# Tuning a nanobody against tungsten formylmethanofuran dehydrogenase

The surface this nanobody covers on bacterial tungsten formylmethanofuran dehydrogenase spans a short helix, neighbouring strands and nearby loops. It mixes aromatic and aliphatic side chains with acidic and basic ones.

Target sequence, possibly a single domain of the enzyme: MAEPAKKLWRIEISEKLCKGCGICVDFCPTNALKMSGTIAAISDLDACTGCQLCDLRCPDFAIQVFPR

Starting nanobody: QVQLVESGGGLVQAGGSLRLSCAASGRTDIIHVIGWFRQAPGKEREIVGAIKWAYGGTYYADSVRGRVTISRDYAQNTVYLQMNSLKPEDTAVYYCAALLPGYGRRANYDEDYDYWGQGTQVTVSS

Folding the sequences together gives this model.
């Protein structure tokens, strides 16, 4: 992955697997995620730093981080 | 490096139960996920389920949902696959595998896993 002037990330959230526990939202250090109804959703994708705490912490395997 | 050794396979009657073990050794502190896969003769290897190493969250394939449970013994660095209500179609070689952290790594995708055990045979007779 090349290092552009601004590193960009993509987040995938599975509606099928997400149970709405909110752990990923609570642990995101830059507030890139929010709860939207009963599942997690992207709030501010540009805030994502690629730390992957959301994937590490998700008990339902519902969220993964990708480089763009 | 991570080493994985499966045990607990064998012959069991349909409707029976079996518990497989996956003993992990080496640099187990770097494991993100342990996955259980199986491969029946003439078929592609497929996911059975997975567990988050540190936090214990689990995933199960639809074909086994409700019949299997994955757990971890933190003291022994061992992951278990408890299988109940076994059917002849569950006959396969069962593998455990370790997924290390990384971007775009999917727990249900065997090509993403870094370390593999040698496998243990499970045979379910009708």
């Amino acid at each position: 992955m090349a290092e552009p002037a601004k590193k960009l990330w993509r987040i995938e959230i599975s509606e099928k697997l997400c149970k709405g526990c909110g752990i990923c939202v609570d642990f995101c250090p830059t507030n890139a995620l929010k709860m939207s109804g009963t599942i997690a959703a992207i709030s501010d994708l540009d805030a994502c730093t690629g730390c992957q705490l959301c994937d590490l912490r998700c008990p339902d395997f519902a969220i993964q981080v990708f480089p763009r | 490096q991570v080493q994985l050794v499966e045990s607990g396979g064998g012959l069991v009657q349909a409707g029976g139960s079996l518990r497989l073990s996956c003993a992990a050794s080496g640099r187990t502190d770097i494991i993100h996920v342990i996955g259980w896969f199986r491969q029946a003769p003439g078929k592609e290897r497929e996911i059975v389920g997975a567990i988050k190493w540190a936090y214990g969250g689990t995933y199960y394939a639809d074909s086994v949902r409700g019949r299997v449970t994955i757990s971890r013994d933190y003291a022994q660095n061992t992951v278990y696959l408890q299988m109940n209500s076994l059917k002849p179609e569950d006959t396969a070689v069962y593998y455990c595998a370790a997924l290390l952290p990384g971007y775009g790594r999917r727990a249900n995708y065997d090509e993403d896993y870094d370390y593999w055990g040698q496998g243990t045979q499970v045979t379910v007779s009708s």

All structures and binding effects here are inferred by computation, not measured. Numbering runs sequentially along each chain rather than by an antibody scheme.

At the start, binder H32, K52 and Y55 meet the target's helix, D55 to R57. Binder V33, A50, K52, Y59 and A107 surround target F61, while CDR3 reaches across to the strands.

## 1. G57D and Y103F

With G57D and Y103F in place, predicted binding is worse than for the starting design. Binder G57 originally grazes target P59 and F61, while Y103 lies against target W9, G50, Q52, V65 and P67 and hydrogen-bonds to the G50 backbone. The mutant has no reliable pose, so added bulk and charge in CDR2 and the missing hydroxyl in CDR3 both remain suspects. The starting design stays the current lead.

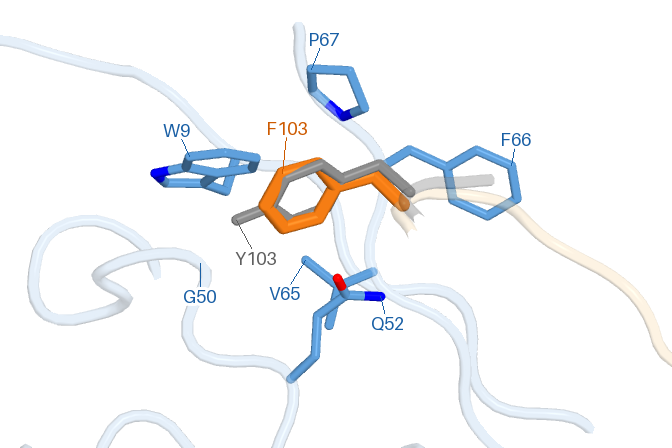
Y103F, with the old side chain gray, the new one orange, and target W9, G50, Q52, V65, F66 and P67 blue. These views use one predicted model apiece and draw its polar contacts as dashes; the discussion ignores those that don't recur across predictions.

## 2. L100R

The L100R mutant, built from the current lead, is predicted to be neither stronger nor weaker. Neither leucine nor arginine keeps a lasting contact with the target from this CDR3 position, which probably explains the indifference. L100 stays.

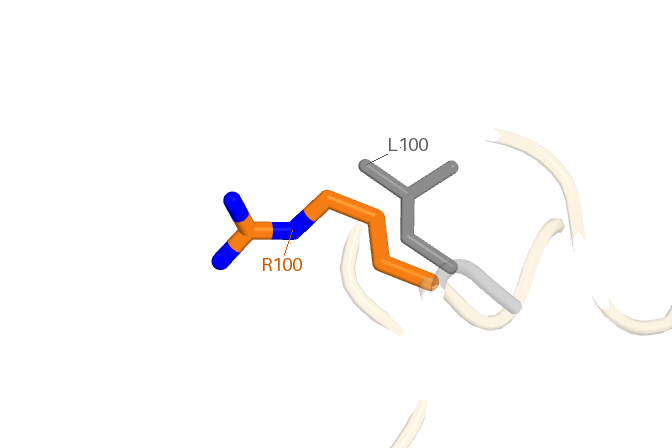
L100R, with no target residue near enough to draw.

## 3. T58L

Given T58L, the binder is expected to bind better. In CDR2, threonine only brushes target P59 and F61, whereas the leucine backbone hydrogen-bonds to that of P59. The backbone of binder R105 also gains a bond to target Q64. These gains suggest a shift in seating more than a need for leucine's side chain. The mutant becomes the current lead.

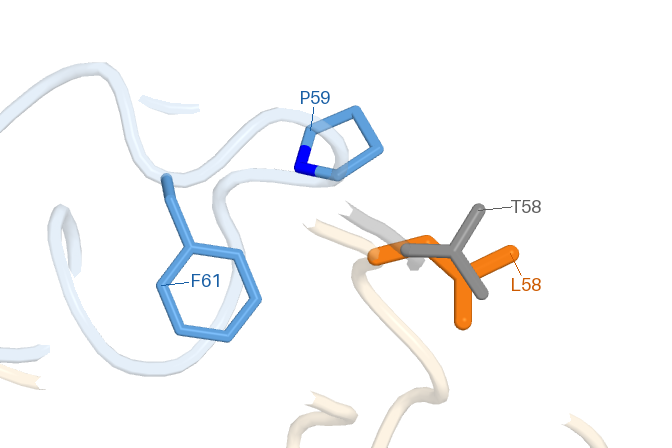
T58L beside target P59 and F61.

## 4. P101L and G104Y

With P101L and G104Y, the target is modelled as better engaged than by the current lead. Binder L101 grazes target L56, where proline had no stable contact. G104 only skimmed target V65 to P67, but Y104 rests against W9, Q52 and P67 and hydrogen-bonds to the G50 backbone, while binder Y103 gives up W9 and G50.

Tyrosine offers this patch a broad ring and a hydrogen-bond donor, and may reach it better from position 104, although neither change is tested alone. Both carry forward.

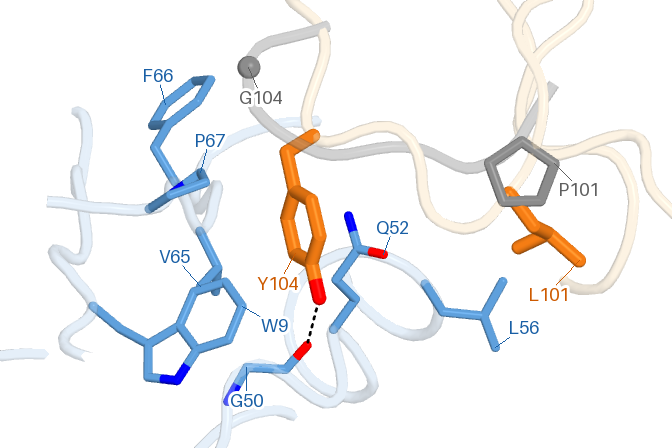
G104Y and P101L with target W9, G50, Q52, L56 and V65 to P67.

## 5. L58T

Built from the current lead, the L58T mutant is computed to bind about equally well. Threonine now keeps the backbone hydrogen bond to target P59, so that bond does not require leucine in this background. The current lead retains L58.

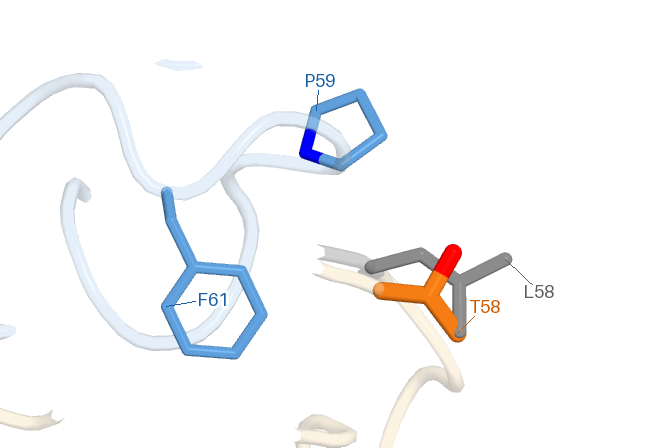
L58T beside target P59 and F61.

## 6. L101P, Y104N and R106I

If the binder takes L101P, Y104N and R106I, it is predicted to bind far worse. P101 loses the light touch on target L56, and N104 keeps only P67 among tyrosine's partners. R106 had a salt bridge to target E12 and lay against F66, whereas I106 merely grazes Q64.

Binder Y103 returns to target W9, G50 and Q52, apparently without compensating. Losing the ring at 104 is a plausible cost, but the changes are not separated. None is kept.

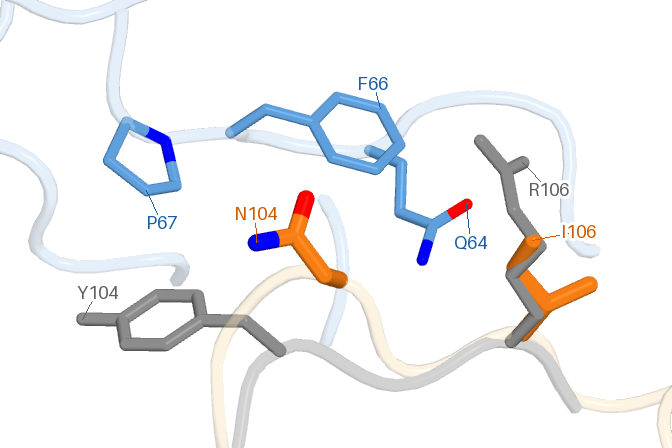
Y104N and R106I near target Q64, F66 and P67, with the old binder laid onto the new pose.

## 7. A50K

With A50K in place, predicted engagement improves on the current lead. Both side chains contact target F61. The backbone of binder Y103 gains a hydrogen bond to target Q52, while packing is lost between binder H32 and target D55, and between binder A107 and F61. Lysine's long, flexible chain may fit the ring better, though the contacts do not clearly explain the gain. K50 carries forward.

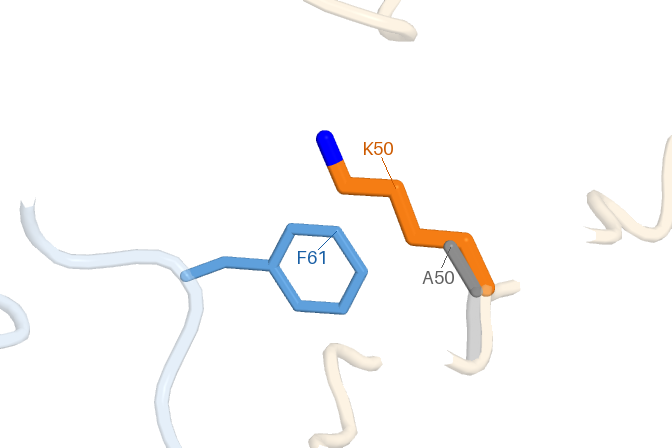
A50K next to target F61.

## 8. R105I

The R105I mutant is modelled as neither a stronger nor a weaker binder than the current lead. This position bonds to target Q64 through its backbone, which isoleucine does too, probably making the arginine dispensable. Binder R106 adds packing against Q64 without evident benefit. R105 stays.

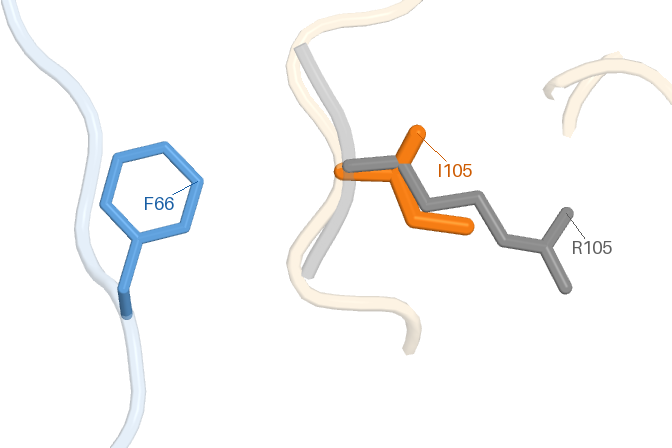
R105I near target F66.

## 9. K52E

Given K52E, the binder is expected to bind far worse. K52 forms a salt bridge with target D55, hydrogen-bonds to the D55 and C58 backbones, and lies against F61. The mutant cannot be placed with confidence. Glutamate cannot donate those bonds and would probably repel D55, so this site appears to need the lysine's charged amine. The change is dropped.

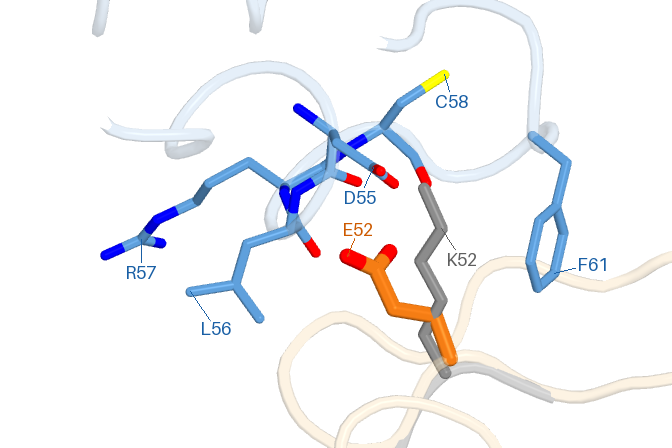
K52E laid onto the earlier design's pose, with target D55 to C58 and F61.

## 10. I30S, L58T and D114N

With I30S, L58T and D114N, computed binding is better than for the current lead. Binder positions 30 and 114 make no persistent target contact before or after, and T58 trades the backbone bond to target P59 for a light touch on P59 and F61.

Elsewhere, binder H32 regains packing against target D55, binder R106 meets target Q64, and the backbone bond to target Q52 passes from binder Y103 to G102. The benefit may be indirect and cannot be assigned to one change. All three carry forward.

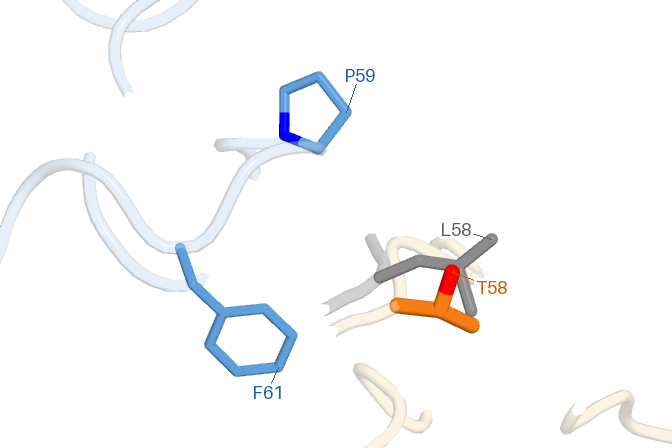
L58T with target P59 and F61.

## 11. G57N and Y104L

The mutant carrying G57N and Y104L is predicted to be a far weaker binder than the current lead. No dependable pose emerges. Leucine lacks the flat ring that Y104 sets against target W9, Q52, F66 and P67, and the hydroxyl for bonding to G50. Asparagine may also crowd target P59 and F61, which binder G57 just brushes. Either could be responsible, and neither is kept.

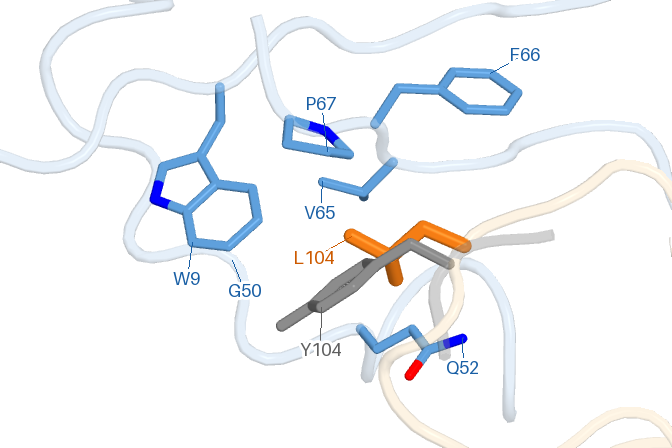
Y104L with target W9, G50, Q52 and V65 to P67.

## 12. R106L

If given R106L, the binder is expected to bind no differently. Leucine loses the salt bridge to target E12 but still rests against Q64 and F66, and binder Y104 adds contact with target V65. Arginine also sat near the positive target R10, so relief of that repulsion may offset the lost bridge. R106 stays.

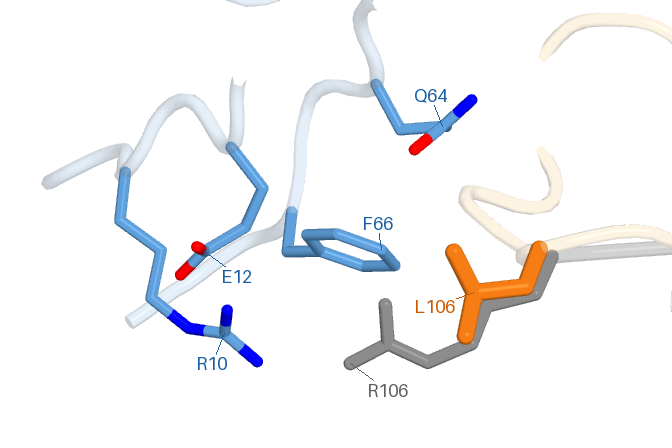
R106L among target R10, E12, Q64 and F66.

## 13. V33Q and Y103N

With V33Q and Y103N in place, modelled engagement falls far below the current lead's. Binder V33 sits against target F61, but Q33 only skims it and D55. N103 loses tyrosine's faint contact with target Q52, and binder R106 leaves target Q64. A polar amide probably suits F61 poorly, though Y103 could also help shape CDR3. Both changes are dropped.

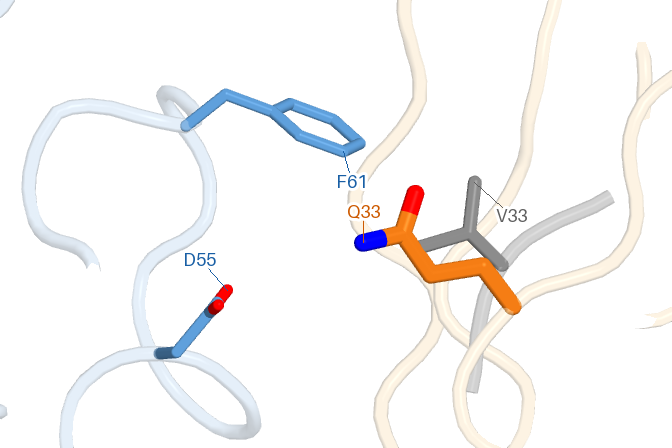
V33Q beside target D55 and F61.

## 14. Y55D

Built from the current lead, the Y55D mutant is a far weaker binder in the prediction. Y55 covers target L56 and R57 and hydrogen-bonds to R57, whereas the aspartate contacts target P59 instead and forms no salt bridge. It seems too short and polar to replace the ring on the helix. New packing of binder L101 against target L56, and binder Y104 against target V65, does not make up the loss. Y55 stays.

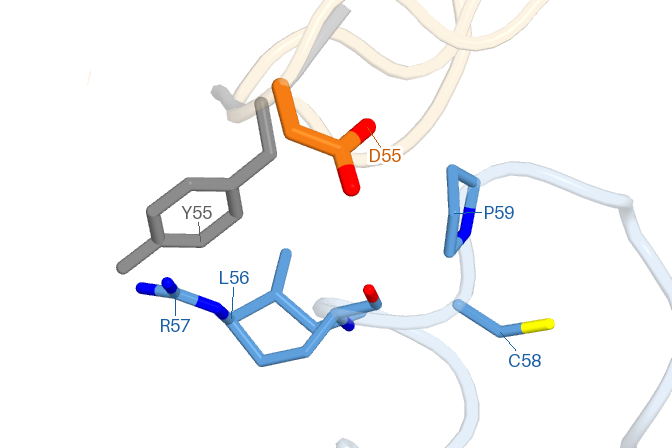
Y55D with target L56, R57, C58 and P59.

## 15. T58W, R105E and R106H

Given T58W, R105E and R106H, the binder is predicted to bind about as well as before. W58, like threonine, only grazes target P59 and F61. E105 loses the backbone bond to target Q64, while H106 replaces the salt bridge to target E12 with a hydrogen bond and stays against F66.

Binder Y103 gains a backbone bond to target Q52 and Y104 reaches target V65, but binder Y55 loses its bond to target R57. These positions look tolerant, although opposing effects could cancel. The current lead is unchanged.

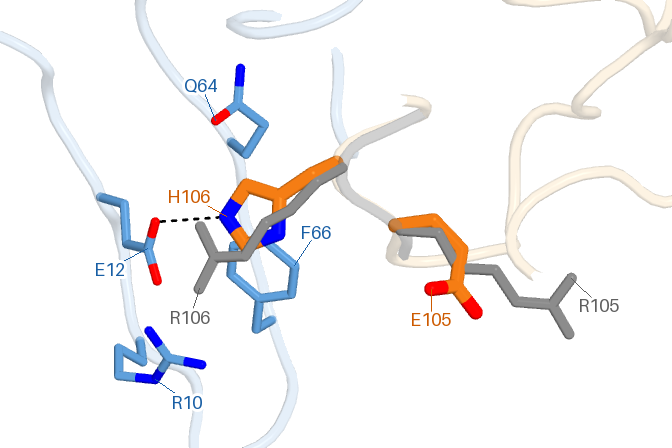
R106H and R105E near target R10, E12, Q64 and F66.

## 16. K52L and Y104R

With K52L and Y104R, computed binding is far worse than for the current lead. The mutant's position on the target is uncertain. Leucine cannot reproduce lysine's polar bonds to target D55 and C58, and arginine substitutes a flexible, charged chain for the ring against target W9 and P67. Both are plausible costs, in unknown proportion, and neither change is kept.

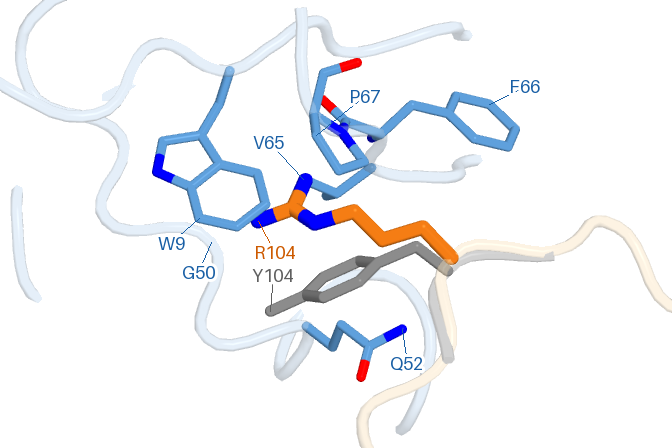
Y104R with target W9, G50, Q52 and V65 to P67.

## 17. H32R and K50Y

The mutant with H32R and K50Y is predicted to be far weaker than the current lead. R32 exchanges histidine's hydrogen bond to target D55 for a salt bridge and adds contact with Q52, while Y50, like lysine, meets target F61.

However, binder V33 and Y59 lose F61, and binder Y55 shifts from target L56 to I23 as binder A54 and L101 settle against L56. The bulkier side chains may disturb the surrounding fit, though neither is isolated. Both are dropped.

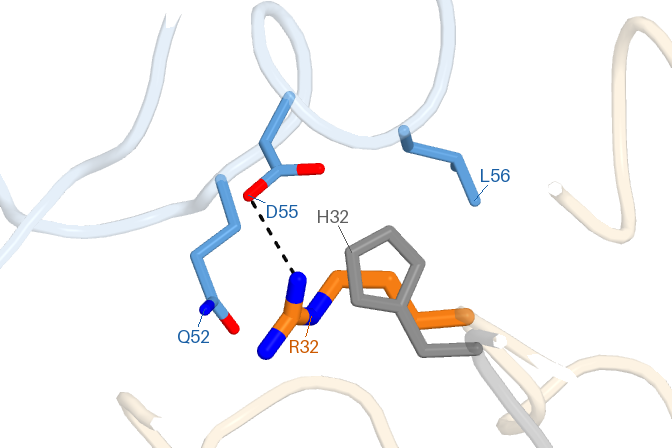
H32R beside target Q52, D55 and L56.

## The best design

Mutant 10 is the best overall, with a confidently modelled interface and far better predicted binding than the start. It carries I30S, A50K, P101L, G104Y and D114N, with position 58 back at threonine.

Final sequence: QVQLVESGGGLVQAGGSLRLSCAASGRTDSIHVIGWFRQAPGKEREIVGKIKWAYGGTYYADSVRGRVTISRDYAQNTVYLQMNSLKPEDTAVYYCAALLLGYYRRANYDEDYNYWGQGTQVTVSS

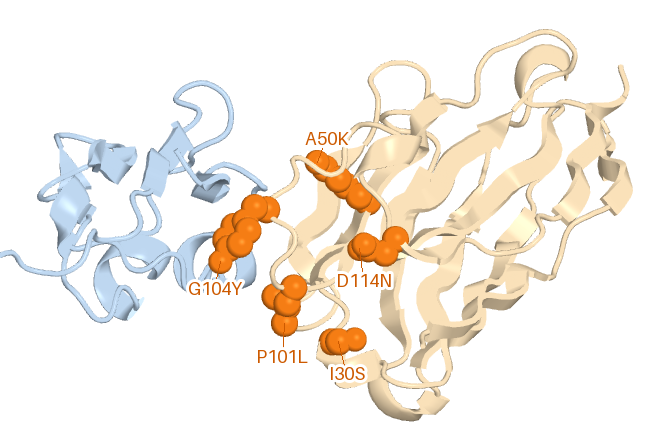
The final complex, with the target pale blue, the binder pale orange and side chains that differ from the start as orange spheres.

## What this target wants

At the target's helix, the predictions favor a lysine at binder 52 to pair with target D55 and nearby backbone, and a tyrosine at binder 55 to cover target L56 and R57. An acidic replacement at either position is enough for a large predicted loss.

Around target F61, they favor close packing from binder V33, K50, K52 and Y59, with H32 on the adjacent helix. In CDR3, they favor a tyrosine at 104 that lies against target W9 and P67 and bonds to the G50 backbone, though that evidence comes from combined changes.

Binder positions 58, 100, 105 and 106 appear more permissive, and the salt bridge to target E12 looks optional. Combined changes argue, more tentatively, against replacing binder G57 or Y103, putting a polar side chain at 33, or enlarging 32 and 50 together.